# Side-chain substitutions in a nanobody against a hemerythrin-like protein

The target is a hemerythrin-like domain-containing protein from Nitrososphaerota.

Target sequence: MSATEILREDHLHVKRLEHIIIKCYEALYREEDVPFSDIEKITMIITEFLDAIHHAREENSYFPCVGPSGDFEADVRKFLIEHEFGRKIAVQITHHLGKWKSGEEDREPVARFLRTYAIYLMDHLSKEDKFFDEAEKALDPAEEKEMSDYFLAAKAAAQRVDELVKEIDDLETRNWYRAEH

Starting nanobody, numbered sequentially along the chain: QVQLVESGGGLVQAGGSLRLSCAASGRTFSIYIMGWFRQAPGKEREFVAAIFWSSGATYYADSVKGRFTISRDNAKNTVYLQMNSLKPEDTAVYYCAALAAGGILESGGGFAAYWGQGTQVTVSS

All structures and outcomes here come from computational prediction, not from experiment.

## 1. Y32K

The nanobody's Tyr32, in CDR1, rests against target residues Thr47, Asp51 and Ala52. With lysine there, predicted binding is greatly reduced, and the starting design remains the parent. The mutant has no reliable docked position. Lysine might seem a natural partner for Asp51, but a flexible, charged chain probably cannot replace the ring's broad packing surface.

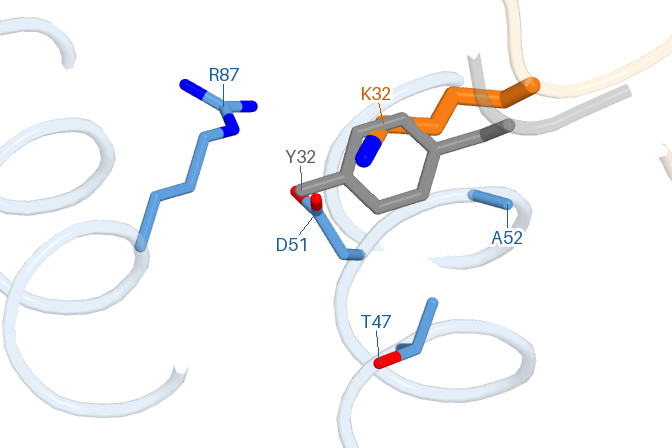
Y32K beside target Thr47, Asp51, Ala52 and Arg87, with the old side chain gray, the new one orange and target residues blue. These views use one predicted model apiece and draw its polar contacts as dashes; a bond that most other predictions lack is treated as absent in the text.

## 2. F29S

Phe29, also in CDR1, makes no consistent contact with the target. Serine comes out ahead in the prediction, and this mutant becomes the parent.

Ser29 does not engage the target either, but other contacts shift. Nanobody Ser55 meets target Met44, and Ile104 gains packing on target Leu80 and a backbone hydrogen bond to Glu84. Nanobody Ile33, Phe47 and Phe52 lose some packing. Any benefit is presumably indirect, perhaps through the way the loops settle.

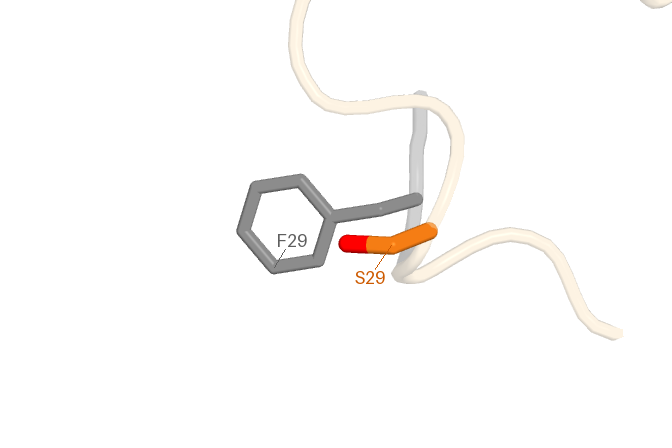
F29S, with no target residue near enough to draw.

## 3. F111K

In CDR3, Phe111 lies against the target's Asp51, His55, Ala56, Glu59 and Arg87, while its backbone hydrogen-bonds to Asn60. Lysine is predicted to be very harmful and is discarded. No convincing complex emerges. Despite the acidic neighbors, this spot seems to suit a flat hydrophobic ring, and a positive charge may also be repelled by target Arg87.

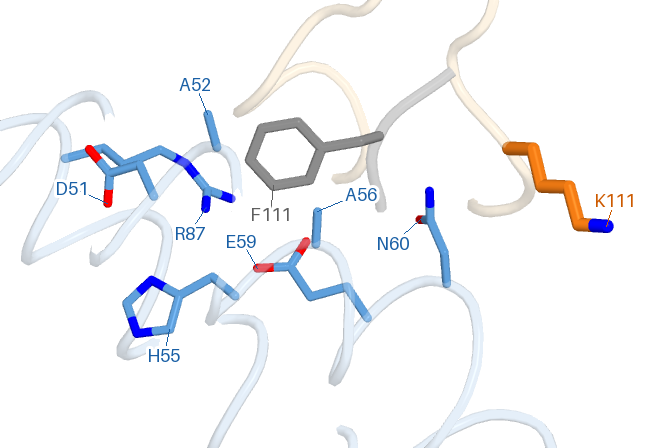
F111K laid onto the parent's pose, among target Asp51, His55, Ala56, Glu59 and Arg87.

## 4. S54R

Ser54, in CDR2, forms a hydrogen bond with target Glu48. Arginine improves predicted binding and is carried forward.

Arg54 stretches along the target's Thr43, Met44, Thr47 and Glu48, hydrogen-bonding to the Thr43 side chain and to the backbone of Glu40 and Thr43. Nanobody Phe52 also regains its contact with target Ile53. The advantage likely comes from reach: the long stem packs along the helix while the tip donates hydrogen bonds beyond serine's range.

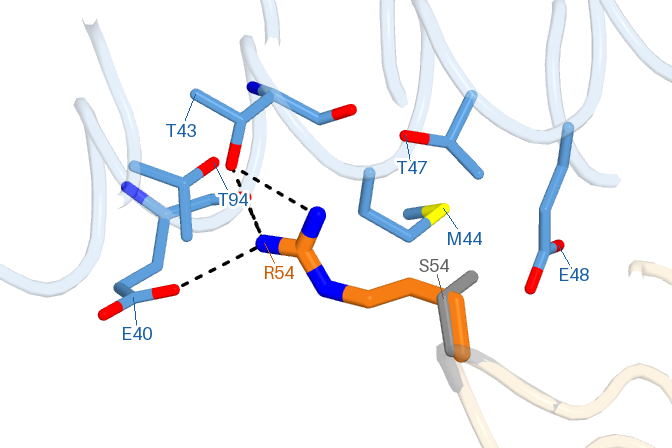
S54R near target Glu40, Thr43, Met44, Thr47 and Glu48.

## 5. Y32L

Tyr32 still covers the target's Thr47, Asp51 and Ala52. The leucine mutant comes out behind in the prediction, so tyrosine stays.

Leu32 keeps only the Ala52 contact, and the hydrogen bonds from nanobody Arg54 to the target's Thr43 backbone and from Ile104 to target Glu84 disappear. Leucine is tolerated better than lysine, but hydrophobicity alone apparently cannot match the ring's coverage.

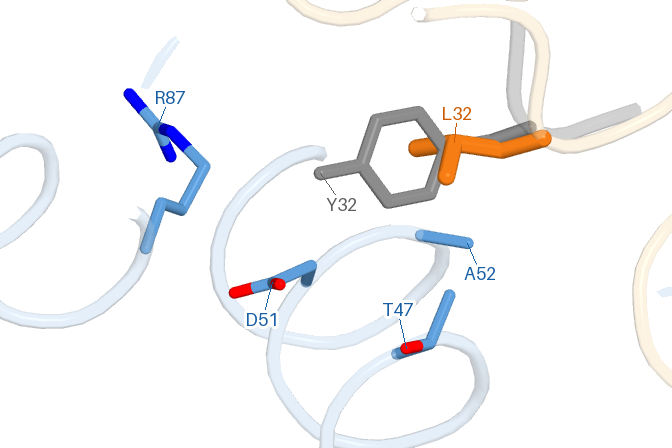
Y32L beside target Thr47, Asp51, Ala52 and Arg87.

## 6. Y59K

Tyr59, in CDR2, spans target Ala156, Gln159, Arg160 and Glu163, with a hydrogen bond to Glu163. Predicted binding drops sharply with lysine, and the parent is kept.

Lys59 touches the same residues and even forms a salt bridge with Glu163, while CDR3 contacts around target Glu59 and Asn60 rearrange. An exposed ion pair may be poor compensation for aromatic packing, especially beside the target's positively charged Arg160.

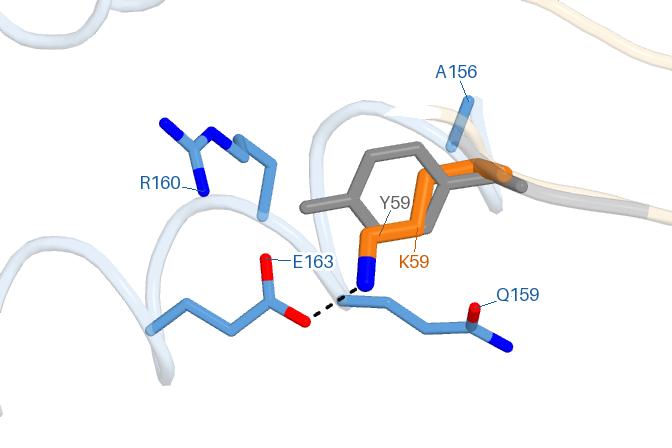
Y59K with target Ala156, Gln159, Arg160 and Glu163.

## 7. A113Y

Ala113, in CDR3, has no lasting contact with the target. Tyrosine is predicted to be helpful and joins F29S and S54R in the parent.

The new ring reaches target Asn60. Nanobody Ile33 and Phe47 recover their contacts with target Ala52 and Ala156, and Tyr59 hydrogen-bonds to target Arg160, although Gly110 and Phe111 give up some contact with target Glu59. The larger side chain probably extends the interface and may help seat the rest of the nanobody.

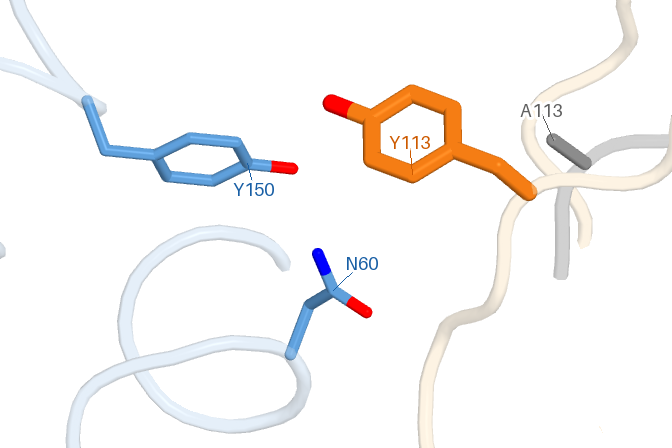
A113Y near target Asn60 and Tyr150.

## 8. F52E

Phe52, in CDR2, nestles among the target's Glu48, Ile53, Ala156 and Arg160. Glutamate falls far behind in the prediction and is not kept. The model finds no dependable binding arrangement. A carboxylate could in principle pair with Arg160, but it would also sit near Glu48 and against nonpolar Ile53 and Ala156, which is probably costly.

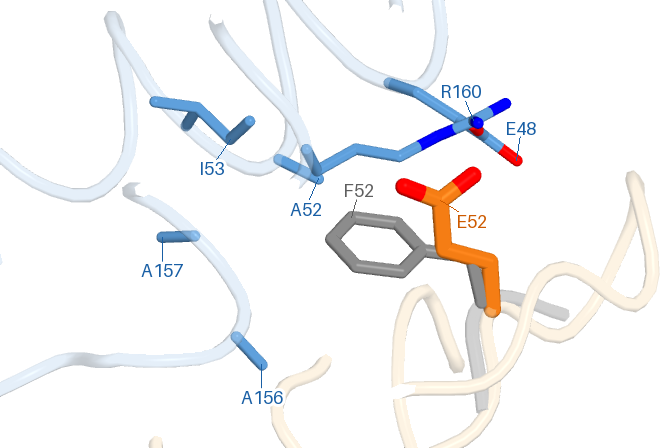
F52E laid onto the parent's pose, among target Glu48, Ile53, Ala156 and Arg160.

## 9. L99N

Leu99, in CDR3, sits against target Ala52 and Ala56. Asparagine reduces predicted binding, leaving the parent in place.

Asn99 only grazes those alanines and target Asn60, though nanobody Phe111 picks up contact with target Glu59. Alanine side chains offer an amide no hydrogen-bond partners, so leucine is likely the better match.

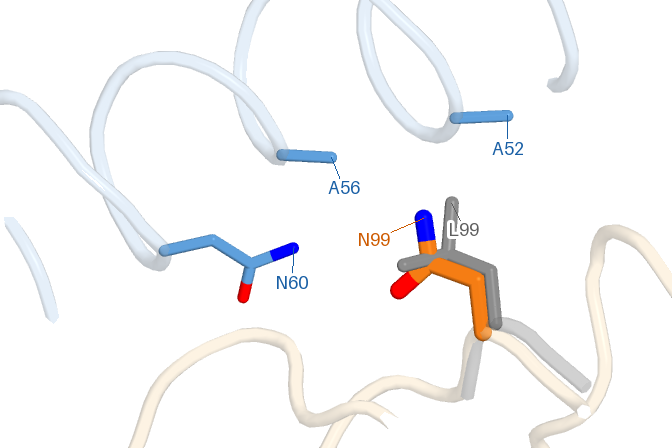
L99N with target Ala52, Ala56 and Asn60.

## 10. G109K

Gly109, in CDR3, does not consistently touch the target. With lysine, predicted binding is essentially unchanged, and the parent stays as it is.

Lys109 finds no stable partner, and nanobody Phe111 loses contact with target Ala52. The added side chain probably faces solvent, where its charge matters little.

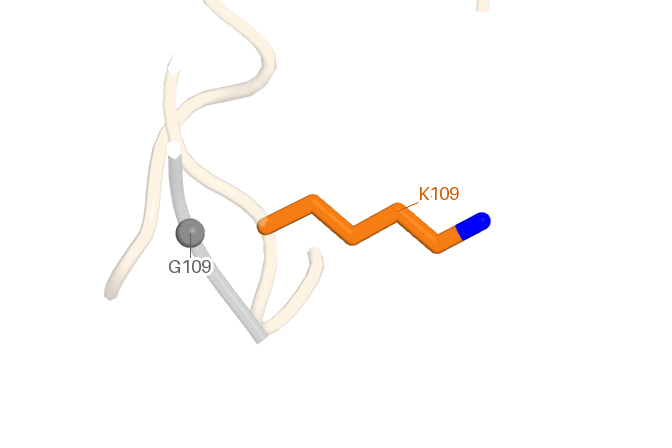
G109K, with no target residue within drawing range.

## 11. G110M

The neighboring Gly110 just brushes the target's Glu59 and Leu80. Methionine is predicted to be harmful and is dropped.

Met110 does pack against both residues, but the backbone of nanobody Ile104 loses its hydrogen bond to target Glu84. The loop may need glycine's small size or backbone freedom more than it needs extra contact.

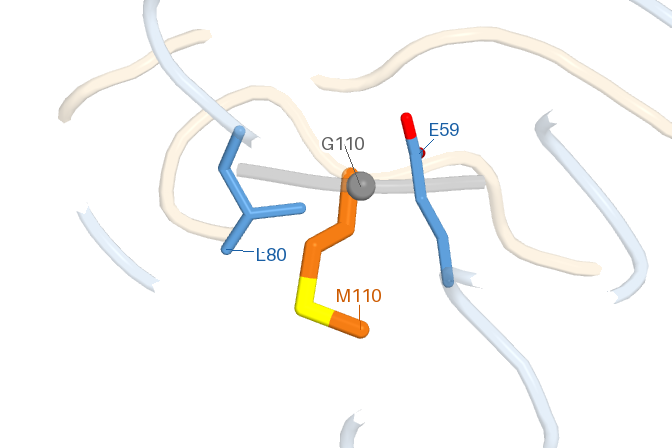
G110M next to target Glu59 and Leu80.

## 12. R54N

Arg54 runs along target Thr43, Met44, Thr47 and Glu48, with hydrogen bonds to Glu40 and Thr43. The prediction puts asparagine far behind, so arginine remains.

Asn54 makes only glancing contact with the target's Met44, Thr47 and Glu48, and the hydrogen bonds are gone. Although it is a capable donor, asparagine appears too short to reach arginine's partners.

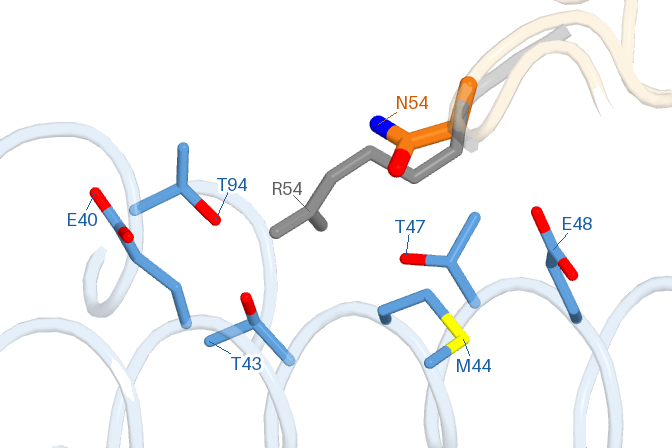
R54N near target Glu40, Thr43, Met44, Thr47 and Glu48.

## 13. F52K

This substitution places a positive charge where Phe52 meets target Glu48, Ile53, Ala156 and Arg160. Predicted binding is severely reduced, and phenylalanine is retained. As with glutamate, the mutant cannot be docked with confidence. Since both charges fare so poorly, the site probably depends on a bulky nonpolar group.

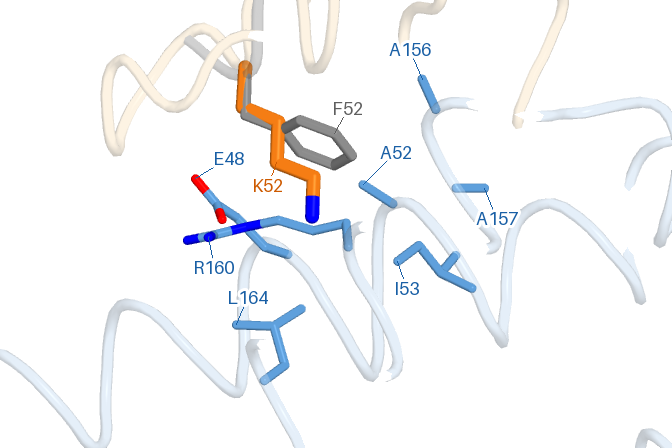
F52K laid onto the parent's pose, among target Glu48, Ile53, Ala156 and Arg160.

## 14. R54S

Here the original serine replaces Arg54, which contacts the target helix from Glu40 to Glu48. The reversion is predicted to be harmful and is not adopted.

Ser54 touches only target Thr47 and Glu48, with no hydrogen bonds. This supports the idea that arginine's reach matters, though length alone does not explain why asparagine fares worse than serine.

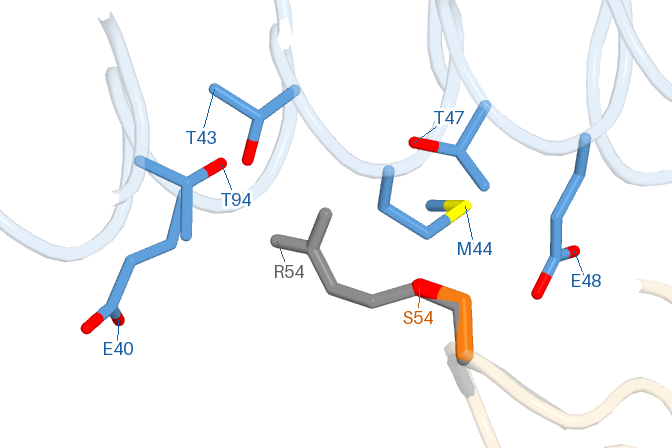
R54S near target Glu40, Thr43, Met44, Thr47 and Glu48.

## 15. A112V

Ala112, in CDR3, makes faint contact with target Asn60. Valine comes out behind in the prediction, and alanine stays. Val112 has the same marginal contact and nothing else changes detectably, so the contacts do not explain the loss.

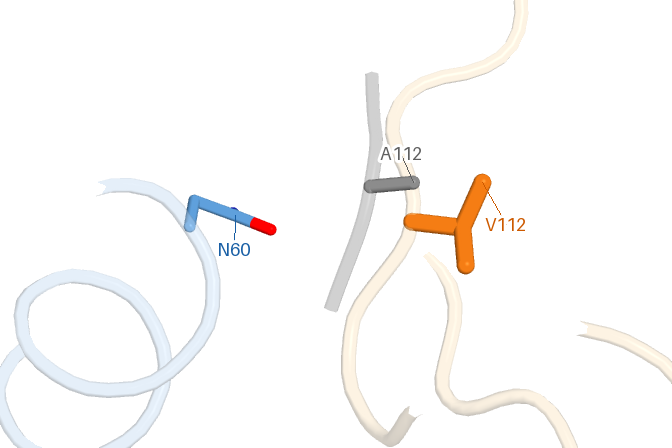
A112V beside target Asn60.

## 16. A101G

The methyl group of Ala101, in CDR3, leans on target Arg87. Removing it reduces predicted binding, so the parent is retained.

Gly101 loses that contact, and nanobody Ile104 no longer hydrogen-bonds to target Glu84. Alanine may both supply a little packing and restrain a loop that glycine leaves too loose.

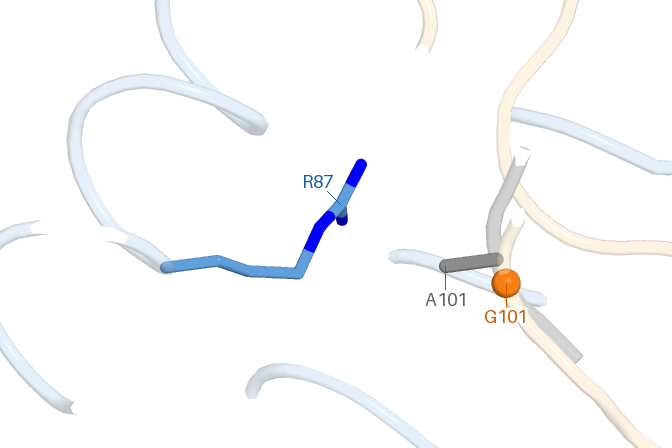
A101G beside target Arg87.

## 17. G110K

Lysine replaces Gly110, which lies at the fringe of target Glu59 and Leu80. This mutant trails the parent in the prediction and is set aside.

Lys110 packs against target Glu59, and the backbone of nanobody Gly109 gains a hydrogen bond to target Arg87. However, Ala101 loses contact with that arginine, and Ile104 leaves target Leu80 and Ile81. As with methionine, a long side chain here seems to disturb the rest of CDR3.

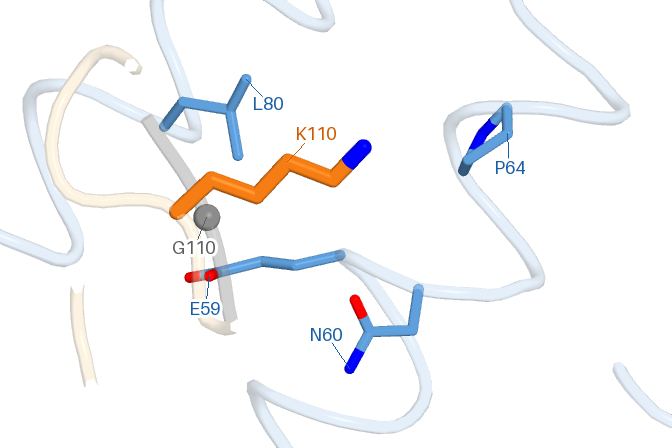
G110K near target Glu59, Asn60, Pro64 and Leu80.

## 18. F111G

In the current parent, Phe111 contacts target Asp51, Ala52, His55, Ala56 and Arg87, and its backbone hydrogen-bonds to Glu59. Predicted binding is reduced with glycine, which is not carried forward.

The backbone bond survives, but the ring's packing is gone. Nanobody Ile33, Arg54 and Tyr59 also lose interactions with target Ala52, Thr47 and Arg160, respectively. The penalty is smaller than lysine's was in an earlier parent, suggesting that a misplaced charge costs more than an empty space.

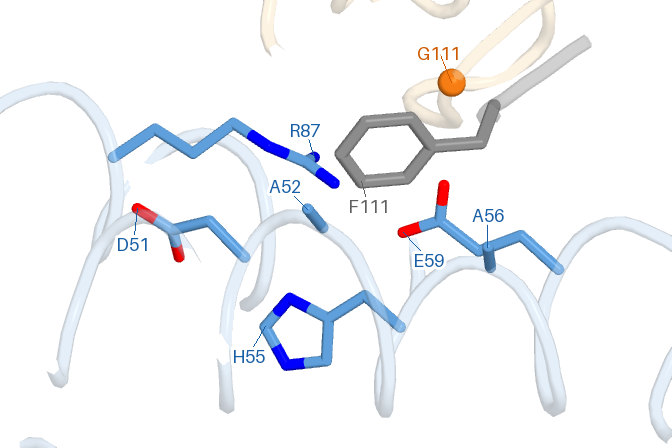
F111G among target Asp51, Ala52, His55, Ala56, Glu59 and Arg87.

## What the target wants from a binder

The best design is F29S+S54R+A113Y. Its predicted binding is greatly improved over the starting nanobody, and its interface is modelled with confidence.

Best design: QVQLVESGGGLVQAGGSLRLSCAASGRTSSIYIMGWFRQAPGKEREFVAAIFWRSGATYYADSVKGRFTISRDNAKNTVYLQMNSLKPEDTAVYYCAALAAGGILESGGGFAYYWGQGTQVTVSS

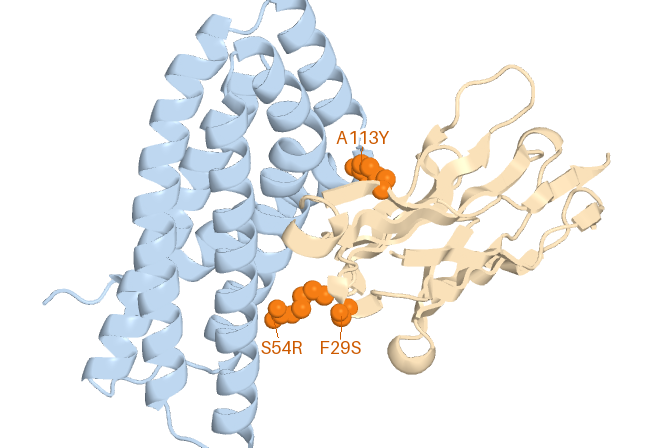
The whole complex, with the target pale blue, the nanobody pale orange and the side chains changed by F29S+S54R+A113Y as orange spheres.

The predictions favor aromatic rings at the heart of this helical interface. Nanobody Tyr32 and Phe111 cover the target around Asp51 and Ala52, Phe52 fits between target Ile53 and Ala156, and Tyr59 lies along target Arg160 and Glu163. Nonpolar Leu99 and Ala101 fill in against the target's Ala56 and Arg87.

At the edges, the predictions reward reach: arginine at nanobody position 54 for hydrogen bonds to target Glu40 and Thr43, and tyrosine at 113 for packing on target Asn60. Serine is preferred to phenylalanine at 29, apparently indirectly. Within CDR3, glycine at 110 and alanine at 112 do better than the larger residues tried, while 109 tolerates lysine without benefit.

Above all, the predictions argue against trading an interface ring for a charge. This target offers many charged side chains as apparent partners, yet every such substitution tried is predicted to be very harmful, even the one that forms a salt bridge.